# Changing a minibinder against a ferritin-like protein

The target is a ferritin-like domain-containing protein from Chloroflexota.

Target sequence: MDVQTIRDLFLHDLGDIYDAERKIAKMLPILASEVIDNPSREALQEHERETLQQIANLERCFQILNARMPNTTCPVADALQKEHDNFLKEGPPQVLLTLFNLGAAAKTEHYEIACYRGLVAKAKLMGEEECYRLLEENLRQEEEMAQRVERLEQQFGQQHIPHAQQADR

Starting binder: MYEGLGATAEQMPRRPLTPDEREFARQQLEFYEFILRYIDEGRFLAPPGSTPEEVERFRRRLEAFIERLRRKLRER

Backbone model:
Amino acid sequence: MDVQTIRDLFLHDLGDIYDAERKIAKMLPILASEVIDNPSREALQEHERETLQQIANLERCFQILNARMPNTTCPVADALQKEHDNFLKEGPPQVLLTLFNLGAAAKTEHYEIACYRGLVAKAKLMGEEECYRLLEENLRQEEEMAQRVERLEQQFGQQHIPHAQQADR
Amino acid sequence: MYEGLGATAEQMPRRPLTPDEREFARQQLEFYEFILRYIDEGRFLAPPGSTPEEVERFRRRLEAFIERLRRKLRER
């Protein structure tokens, strides 16, 4: 794809997050199967459902634009998956793997928030009102899930990390 | 259920696909096959309140998208 216009950049970035979301949708069930507590598992499972809806919204955007998908791959999503695979090779205890997975989810959410904020801004600049609405919906879901996962990370650490390893409070 | 899903497969041109369009179609095929496999293995997490009939309709939609993509990828 030859990137010459703001529309070309928007489509490139849309293709990038689309590739990322498909990779994330495959990763979330794995993360959910590895955590040991029900609140963390339920949050990751809910996010899996949200991610499928977000993918549907992104496909709707391409339909509205009457645009062919750029052959874009997201290296950041590949790196996040590689980071998880590498950590598993270290053979961590389940409590620490749960914390790692919640942290990985939070990092992923913040990356996606950055991506969607850029897309929302470009959709507004271009006057693409329906794409703007769909992307803003995706952004709102990512913002809410990021807060939820970060709270779960804090609560899980307090409840499951041996007291001797925690700071006095 | 996920009503926008498959829109890009529905917009495939009637003409033979370019190399980039073929690569996109392969990625779509792999992803829809992933979801279908999850449904068939009993691992699919449908939205809360979904009925088995709704999941079966979604499953049939995925099969149609998969068949359309496979047919398109067989063209020269």
């Amino acid at each position: 794809m030859d990137v010459q216009t703001i529309r070309d950049l928007f489509l490139h970035d849309l293709g990038d997050i689309y590739d990322a979301e498909r990779k994330i949708a495959k990763m979330l069930p794995i993360l959910a199967s590895e955590v040991i507590d029900n609140p963390s598992r339920e949050a990751l499972q809910e996010h899996e459902r949200e991610t499928l809806q977000q993918i549907a919204n992104l496909e709707r955007c391409f339909q509205i634009l009457n645009a062919r998908m750029p052959n874009t791959t997201c290296p950041v999503a590949d790196a996040l998956q590689k980071e998880h695979d590498n950590f598993l090779k270290e053979g961590p205890p389940q409590v620490l793997l749960t914390l790692f997975n919640l942290g990985a989810a939070a990092k992923t959410e913040h990356y996606e928030i950055a991506c969607y904020r850029g897309l929302v801004a470009k959709a507004k600049l271009m006057g693409e009102e329906e794409c703007y609405r769909l992307l803003e919906e995706n952004l709102r879901q990512e913002e809410e899930m990021a807060q939820r996962v970060e709270r779960l990370e804090q609560q899980f650490g307090q409840q499951h990390i041996p007291h001797a390893q925690q700071a006095d409070r | 259920m996920y009503e926008g899903l498959g829109a890009t497969a529905e917009q495939m041109p009637r003409r033979p696909l370019t190399p980039d369009e073929r690569e996109f179609a392969r990625q779509q095929l792999e992803f829809y096959e992933f979801i279908l496999r999850y449904i068939d293995e009993g691992r699919f997490l449908a939205p809360p309140g979904s009925t088995p009939e709704e999941v079966e309709r979604f499953r049939r939609r995925l099969e149609a998208f998969i068949e359309r993509l496979r047919r398109k990828l067989r063209e020269r």

Every structure and binding outcome here is computed, not measured.

## 1. Positions 5 and 30

Q: In the starting binder, the first parent, L5 rests against target A56 and E30 forms a salt bridge with target K26. What happens with L to D at position 5 and E to Q at position 30?

A: Predicted binding is much weaker, so neither change is kept. No reliable pose emerges. Putting charge at a nonpolar contact and removing it from a salt bridge could both contribute.

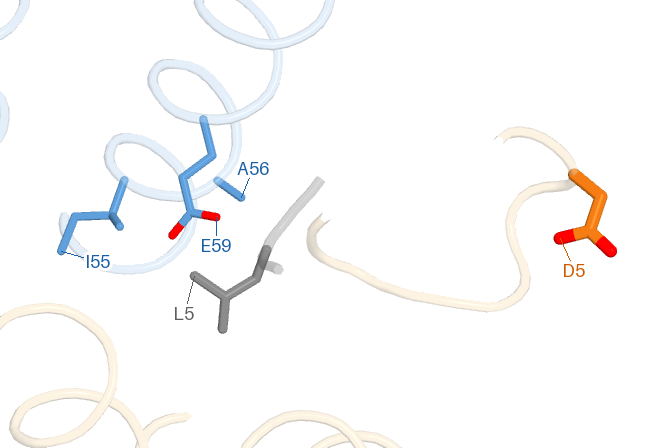
L to D at position 5, overlaid on the parent's pose near I55, A56 and E59, with the old side chain gray, the new orange and target residues blue. Only one of the repeated predictions is pictured each time, with dashes for its possible hydrogen bonds; the text follows the consensus of the predictions, so the two can differ.

## 2. Positions 21 and 38

Q: Binder E21 pairs with target R68, and binder Y38 lies against target P29. What follows from E to K at position 21 and Y to F at position 38?

A: The pair is predicted to be harmless but brings no gain, so the parent stays. K21 hydrogen-bonds to target N66, and F38 still meets the proline. Neither the salt bridge nor the tyrosine hydroxyl seems essential.

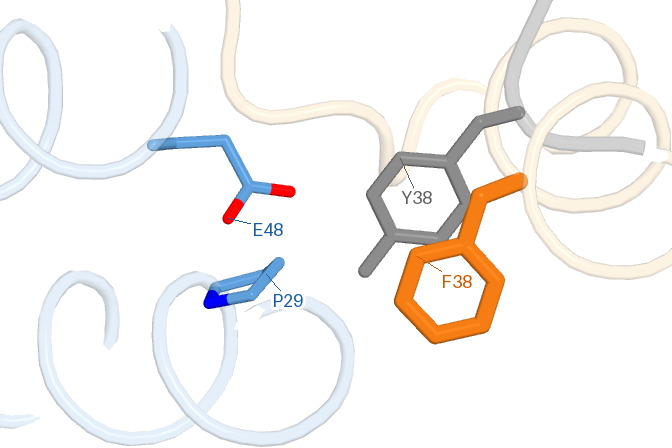
Y to F at position 38, beside target P29 and E48.

## 3. Positions 5 and 45

Q: Binder L5 touches target A56, while binder L45 touches target Q45 and E48. How do L to Y at position 5 and L to Q at position 45 fare?

A: The calculation disfavors them, and they are dropped. Y5 contacts target L52, I55 and A56 and hydrogen-bonds to the L52 backbone. The new glutamine keeps the old contacts and adds target R49. These richer contacts do not explain the decline.

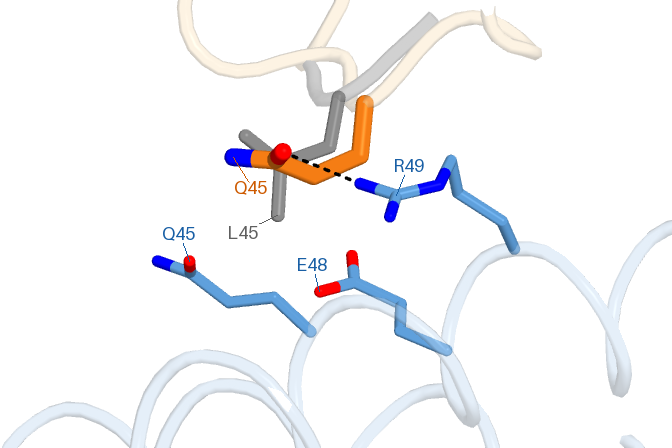
L to Q at position 45, beside target Q45, E48 and R49.

## 4. Positions 30 and 48

Q: What about E to Q at position 30, the partner of target K26, with P to E at position 48, which leans on target R49?

A: This variant is predicted to be very harmful and is discarded. It cannot be placed with confidence. The lost charge pair may matter, as may a loop made floppier without its proline.

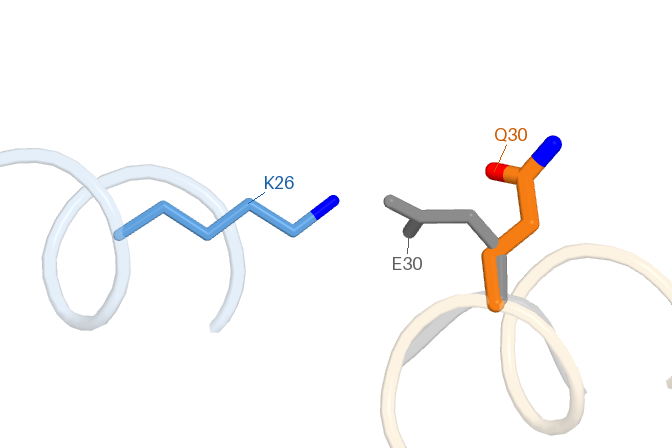
E to Q at position 30, overlaid on the parent's pose near target K26.

## 5. Positions 2 and 34

Q: Binder Y2 covers target L52 and Q53, and binder F34 lies along target K26. What comes of Y to E at position 2 and F to Q at position 34?

A: Predicted binding is far weaker, and the parent stands. The pose is too uncertain to read. Trading both rings for polar side chains probably removes useful nonpolar surface.

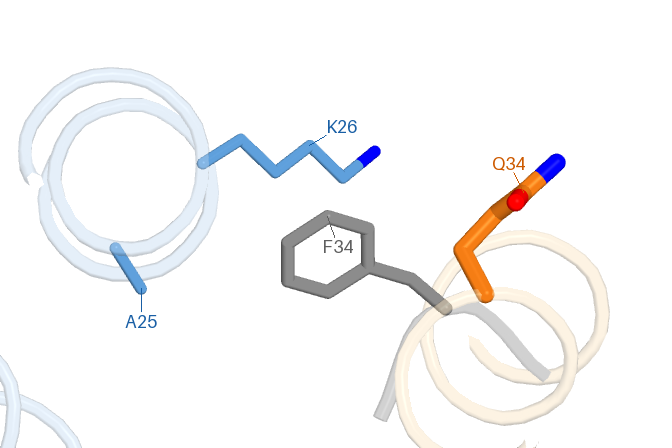
F to Q at position 34, overlaid on the parent's pose near target A25 and K26.

## 6. Positions 8 and 27

Q: Binder T8 hydrogen-bonds to target E59, and binder Q27 to target R22. What is the effect of T to V at position 8 and Q to Y at position 27?

A: Predicted binding weakens, so both are left behind. V8 bonds to target E59 through its backbone and reaches target M69. Y27 only grazes target R22 and N71, and binder F31 loses target L52. A poor fit for the bulky tyrosine is one possible cause.

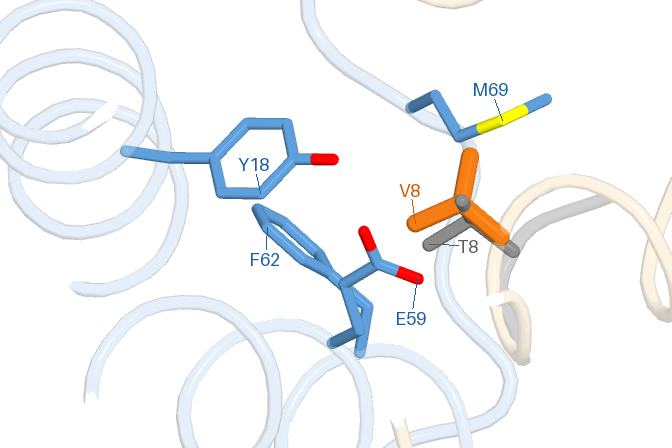
T to V at position 8, among target Y18, E59, F62 and M69.

## 7. Positions 7 and 30

Q: Binder A7 sits against target E59 and Q63, its backbone bonded to E59, while binder E30 pairs with target K26. What do A to V at position 7 and E to K at position 30 do?

A: They are strongly disfavored by the calculation and not retained. No dependable pose results. Valine may crowd the alanine's site, and lysine may repel target K26.

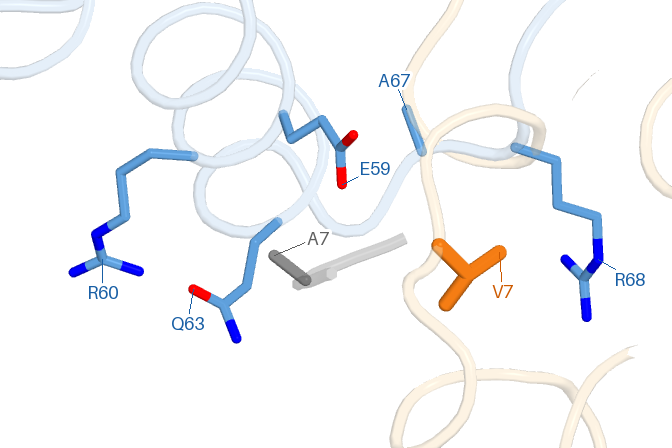
A to V at position 7, overlaid on the parent's pose near target E59, R60 and Q63.

## 8. Positions 6 and 15

Q: The backbone of binder G6 bonds to target E59, and binder R15 lies near the similarly charged target R68. How does the design respond to G to Q at position 6 and R to N at position 15?

A: Its predicted binding is much weaker, and the parent remains. Neither new residue holds a consistent target contact. Since easing repulsion should help, the likelier culprit is losing glycine, which may permit the backbone turn beside target E59.

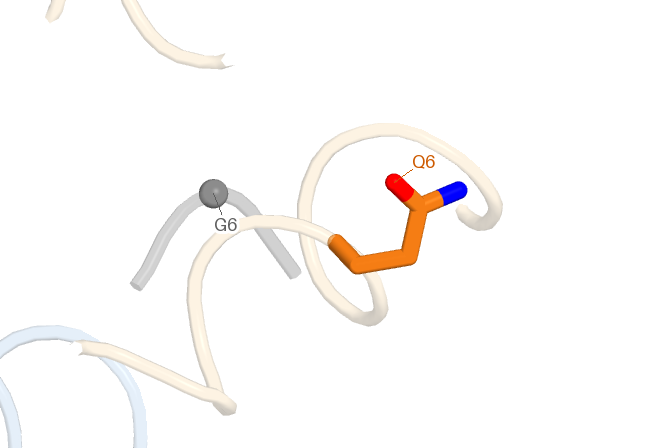
G to Q at position 6, with the parent overlaid on the new pose and no target residue near enough to draw.

## 9. Positions 5 and 23

Q: Binder L5 contacts target A56, and binder E23 contacts target N71. What results from L to I at position 5 and E to D at position 23?

A: Predicted binding is about the same, and the changes are not adopted. I5 shifts to target L52, D23 has no lasting contact, and binder D20 gains a salt bridge with target R68. Preserving each side chain's character probably makes the swaps tolerable.

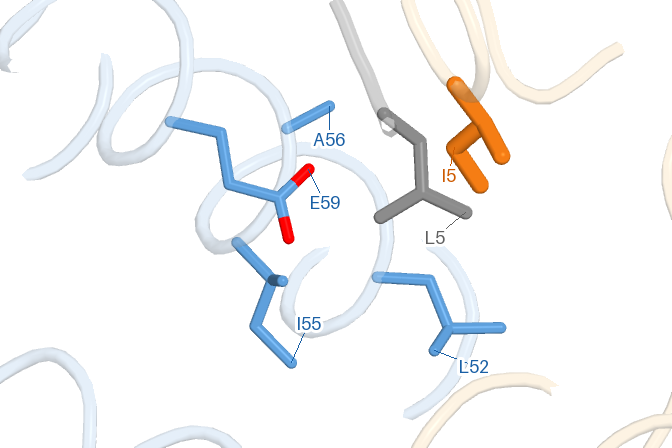
L to I at position 5, beside target L52, I55, A56 and E59.

## 10. Positions 28 and 34

Q: Binder Q28 hydrogen-bonds to target Y18, and binder F34 rests on target K26. What happens with Q to T at position 28 and F to W at position 34?

A: Predicted binding is stronger, and this variant becomes the parent. T28 bonds to both target Y18 and R22, while W34 spans target A25 and K26. Farther away, binder T8 gains a backbone bond to target E59, and binder Q11 meets target F62 and M69. A shorter polar residue and a broader ring may seat the helix better, though their effects cannot be separated.

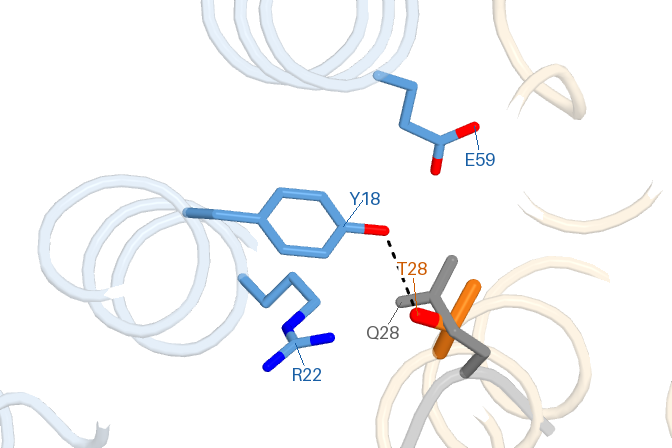
Q to T at position 28, beside target Y18, R22 and E59.

## 11. Positions 4 and 27

Q: Binder G4 skims target A56, E59 and R60, and binder Q27 bonds to target R22. How do G to M at position 4 and Q to P at position 27 fare?

A: They are predicted to be very harmful and are dropped. M4 reaches target R60, but P27 hardly meets target R22, and the recent gains at binder T8 and Q11 vanish. Proline probably disturbs its helix; replacing glycine may also restrict the loop.

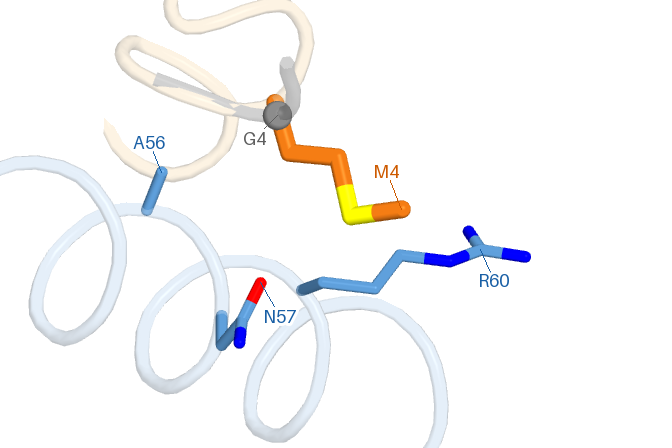
G to M at position 4, beside target A56, N57 and R60.

## 12. Positions 2 and 31

Q: Binder Y2 touches target R49, L52 and Q53, and binder F31 nestles among target R22, A25, L52 and I55. What follows from Y to F at position 2 and F to W at position 31?

A: The calculation strongly disfavors the pair, so the parent stays. F2 loses target R49, and W31 adds target K26. Binder L5 leaves target A56, and binder Q11 leaves target F62 and M69. The larger ring may lever other parts of the binder away.

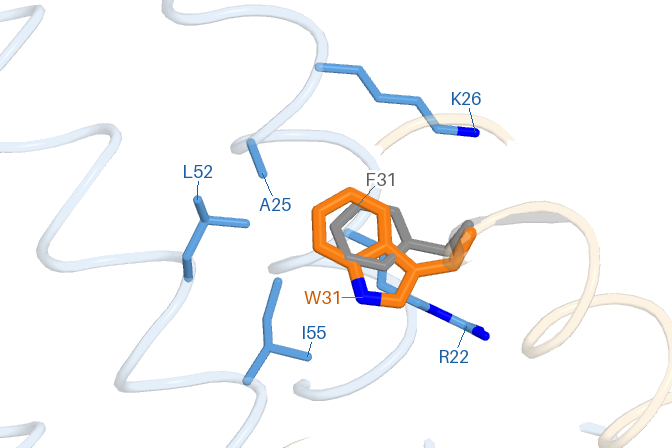
F to W at position 31, among target R22, A25, K26, L52 and I55.

## 13. Positions 5 and 44

Q: What about L to F at position 5, which lies on target A56, with F to Y at position 44, which just brushes target L52?

A: Predicted binding is weaker, and neither is kept. Both positions retain their contacts, but binder T8, Q11 and W34 each lose some hold on the target. Together with variant 3, this suggests that a ring fits position 5 poorly.

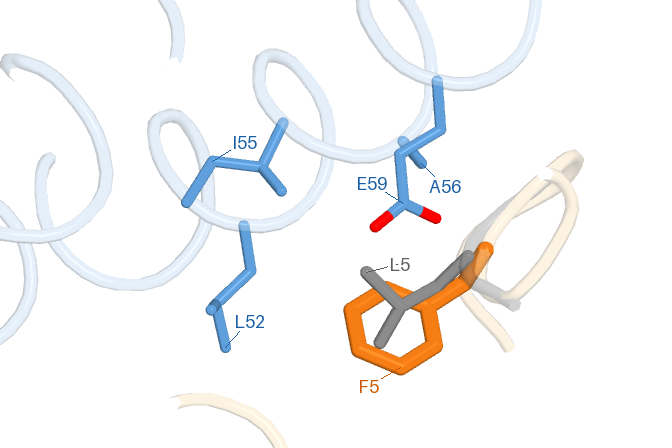
L to F at position 5, beside target L52, I55, A56 and E59.

## 14. Positions 27 and 31

Q: Binder Q27 bonds to target R22, and binder F31 contacts target R22, A25, L52 and I55. What comes of Q to I at position 27 and F to T at position 31?

A: Much weaker predicted binding rules this variant out. Both new residues touch only target R22. Threonine is probably too small and polar to cover the nonpolar patch, although the lost hydrogen bond could contribute.

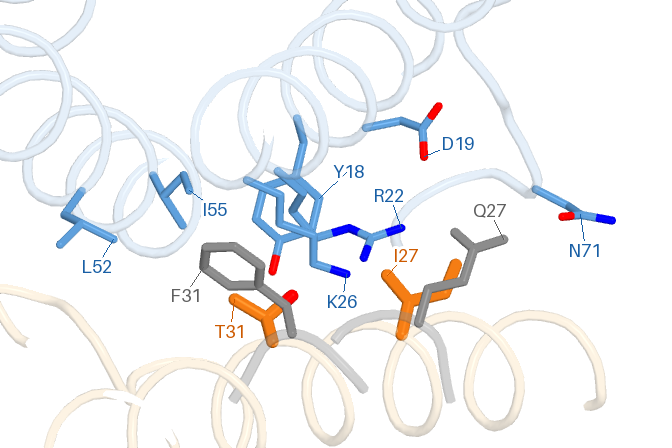
F to T at position 31 and Q to I at position 27, near target Y18, R22, K26, L52 and I55.

## 15. Positions 2 and 38

Q: Binder Y2 lies across target R49, L52 and Q53, and binder Y38 meets target P29. What do Y to V at position 2 and Y to S at position 38 do?

A: They are predicted to be harmless, without displacing the parent. V2 keeps only target L52, and S38 makes no stable contact. Both rings appear dispensable, so variant 5 may have suffered from the added charge or from losing binder F34.

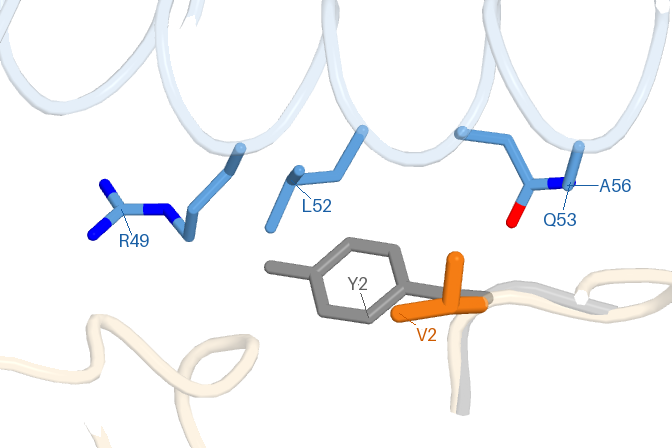
Y to V at position 2, beside target R49, L52, Q53 and A56.

## 16. Positions 7 and 30

Q: Binder A7 fits against target E59 and Q63, and binder E30 bridges to target K26. What is the effect of A to L at position 7 and E to R at position 30?

A: Predicted binding is far weaker, and both are discarded. The binder finds no trustworthy placement. As in variant 7, crowding, charge repulsion or both could be responsible.

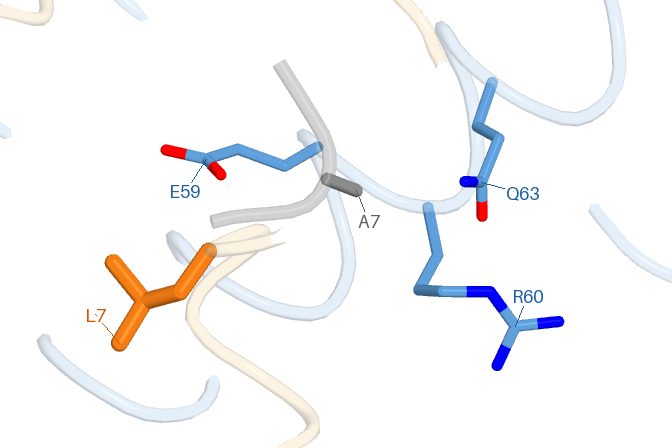
A to L at position 7, overlaid on the parent's pose near target E59, R60 and Q63.

## 17. Positions 8 and 11

Q: Binder T8 touches target E59 and bonds to it through the backbone. Binder Q11 contacts target F62, Q63 and M69, bonding to the Q63 backbone. What results from T to I at position 8 and Q to N at position 11?

A: The pair is predicted to be helpful and forms the new parent. I8 keeps its hold on target E59 and adds target Y18 and F62, while N11 only touches target Q63. Binder E21 gains a bond to the target M69 backbone, and binder T28 loses its bond to target R22. Covering the aromatic patch plausibly outweighs the lost hydrogen bonds, but neither change is tested alone.

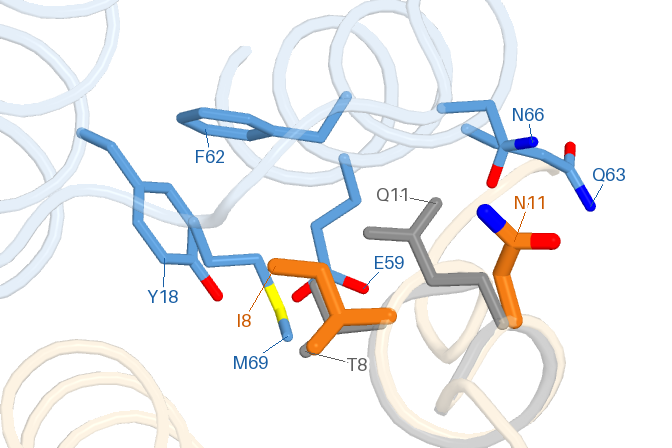
T to I at position 8 and Q to N at position 11, near target Y18, E59, F62, Q63 and M69.

## 18. Positions 27 and 45

Q: Binder Q27 bonds to target R22, and binder L45 rests on target Q45, E48 and R49. How do Q to H at position 27 and L to D at position 45 fare?

A: Predicted binding is essentially unchanged, so the parent stands. H27 scarcely reaches target R22, and binder E30 loses its salt bridge with target K26. D45 forms a new one with target R49, which may compensate.

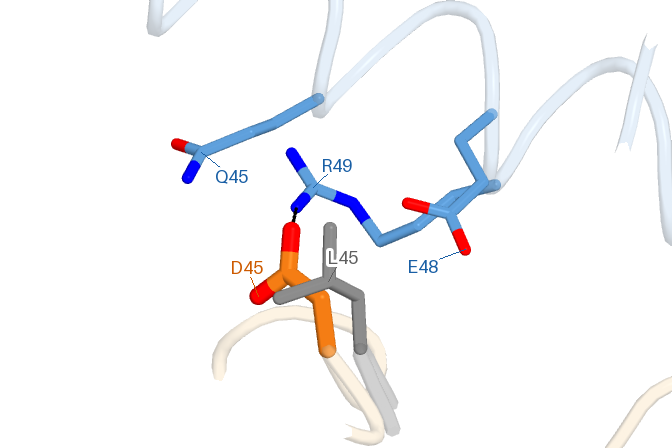
L to D at position 45, beside target Q45, E48 and R49.

## The resulting design

The best design carries the changes from variants 10 and 17, giving I8, N11, T28 and W34. Its predicted binding is much stronger than the starting binder's, and its interface is modelled with confidence.

Final binder: MYEGLGAIAENMPRRPLTPDEREFARQTLEFYEWILRYIDEGRFLAPPGSTPEEVERFRRRLEAFIERLRRKLRER

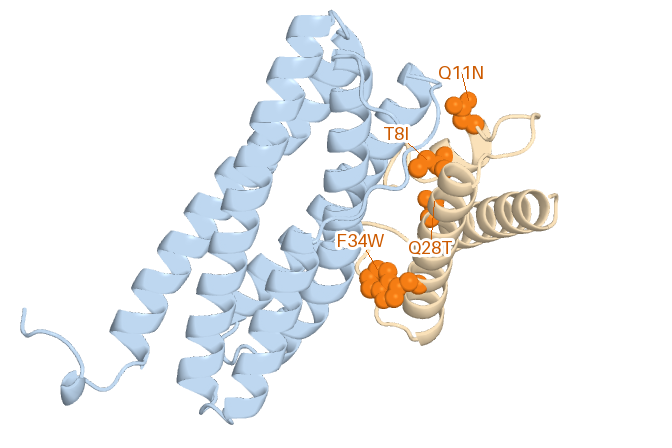
The whole final complex, with the target pale blue, the binder pale orange and the changed side chains as orange spheres.

## What this target wants from a binder

The predictions favor nonpolar side chains of suitable size on two patches. Binder F31 covers target R22, A25, L52 and I55, with binder W34 alongside on target A25 and K26. Binder I8 and F24 cover target Y18 and F62. Variants with either a larger or a smaller residue at position 31 are strongly disfavored.

Polar contacts surround these patches. Target E59 takes hydrogen bonds from binder Y32 and the backbone of positions 6 to 8, which argues for keeping G6 and A7 small. The favored design also has short polar residues at positions 28 and 11, facing target Y18 and Q63 respectively. Glutamate is the safest choice at position 30, opposite target K26: every variant replacing it is strongly disfavored, although each carries another change and variant 18 tolerates losing the bridge.

The predictions argue against rings or negative charge at position 5, proline at helical position 27 and positive charge at position 30. They leave more freedom at binder positions 21, 23 and 38. Because all changes come in pairs, these single-position preferences remain inferences.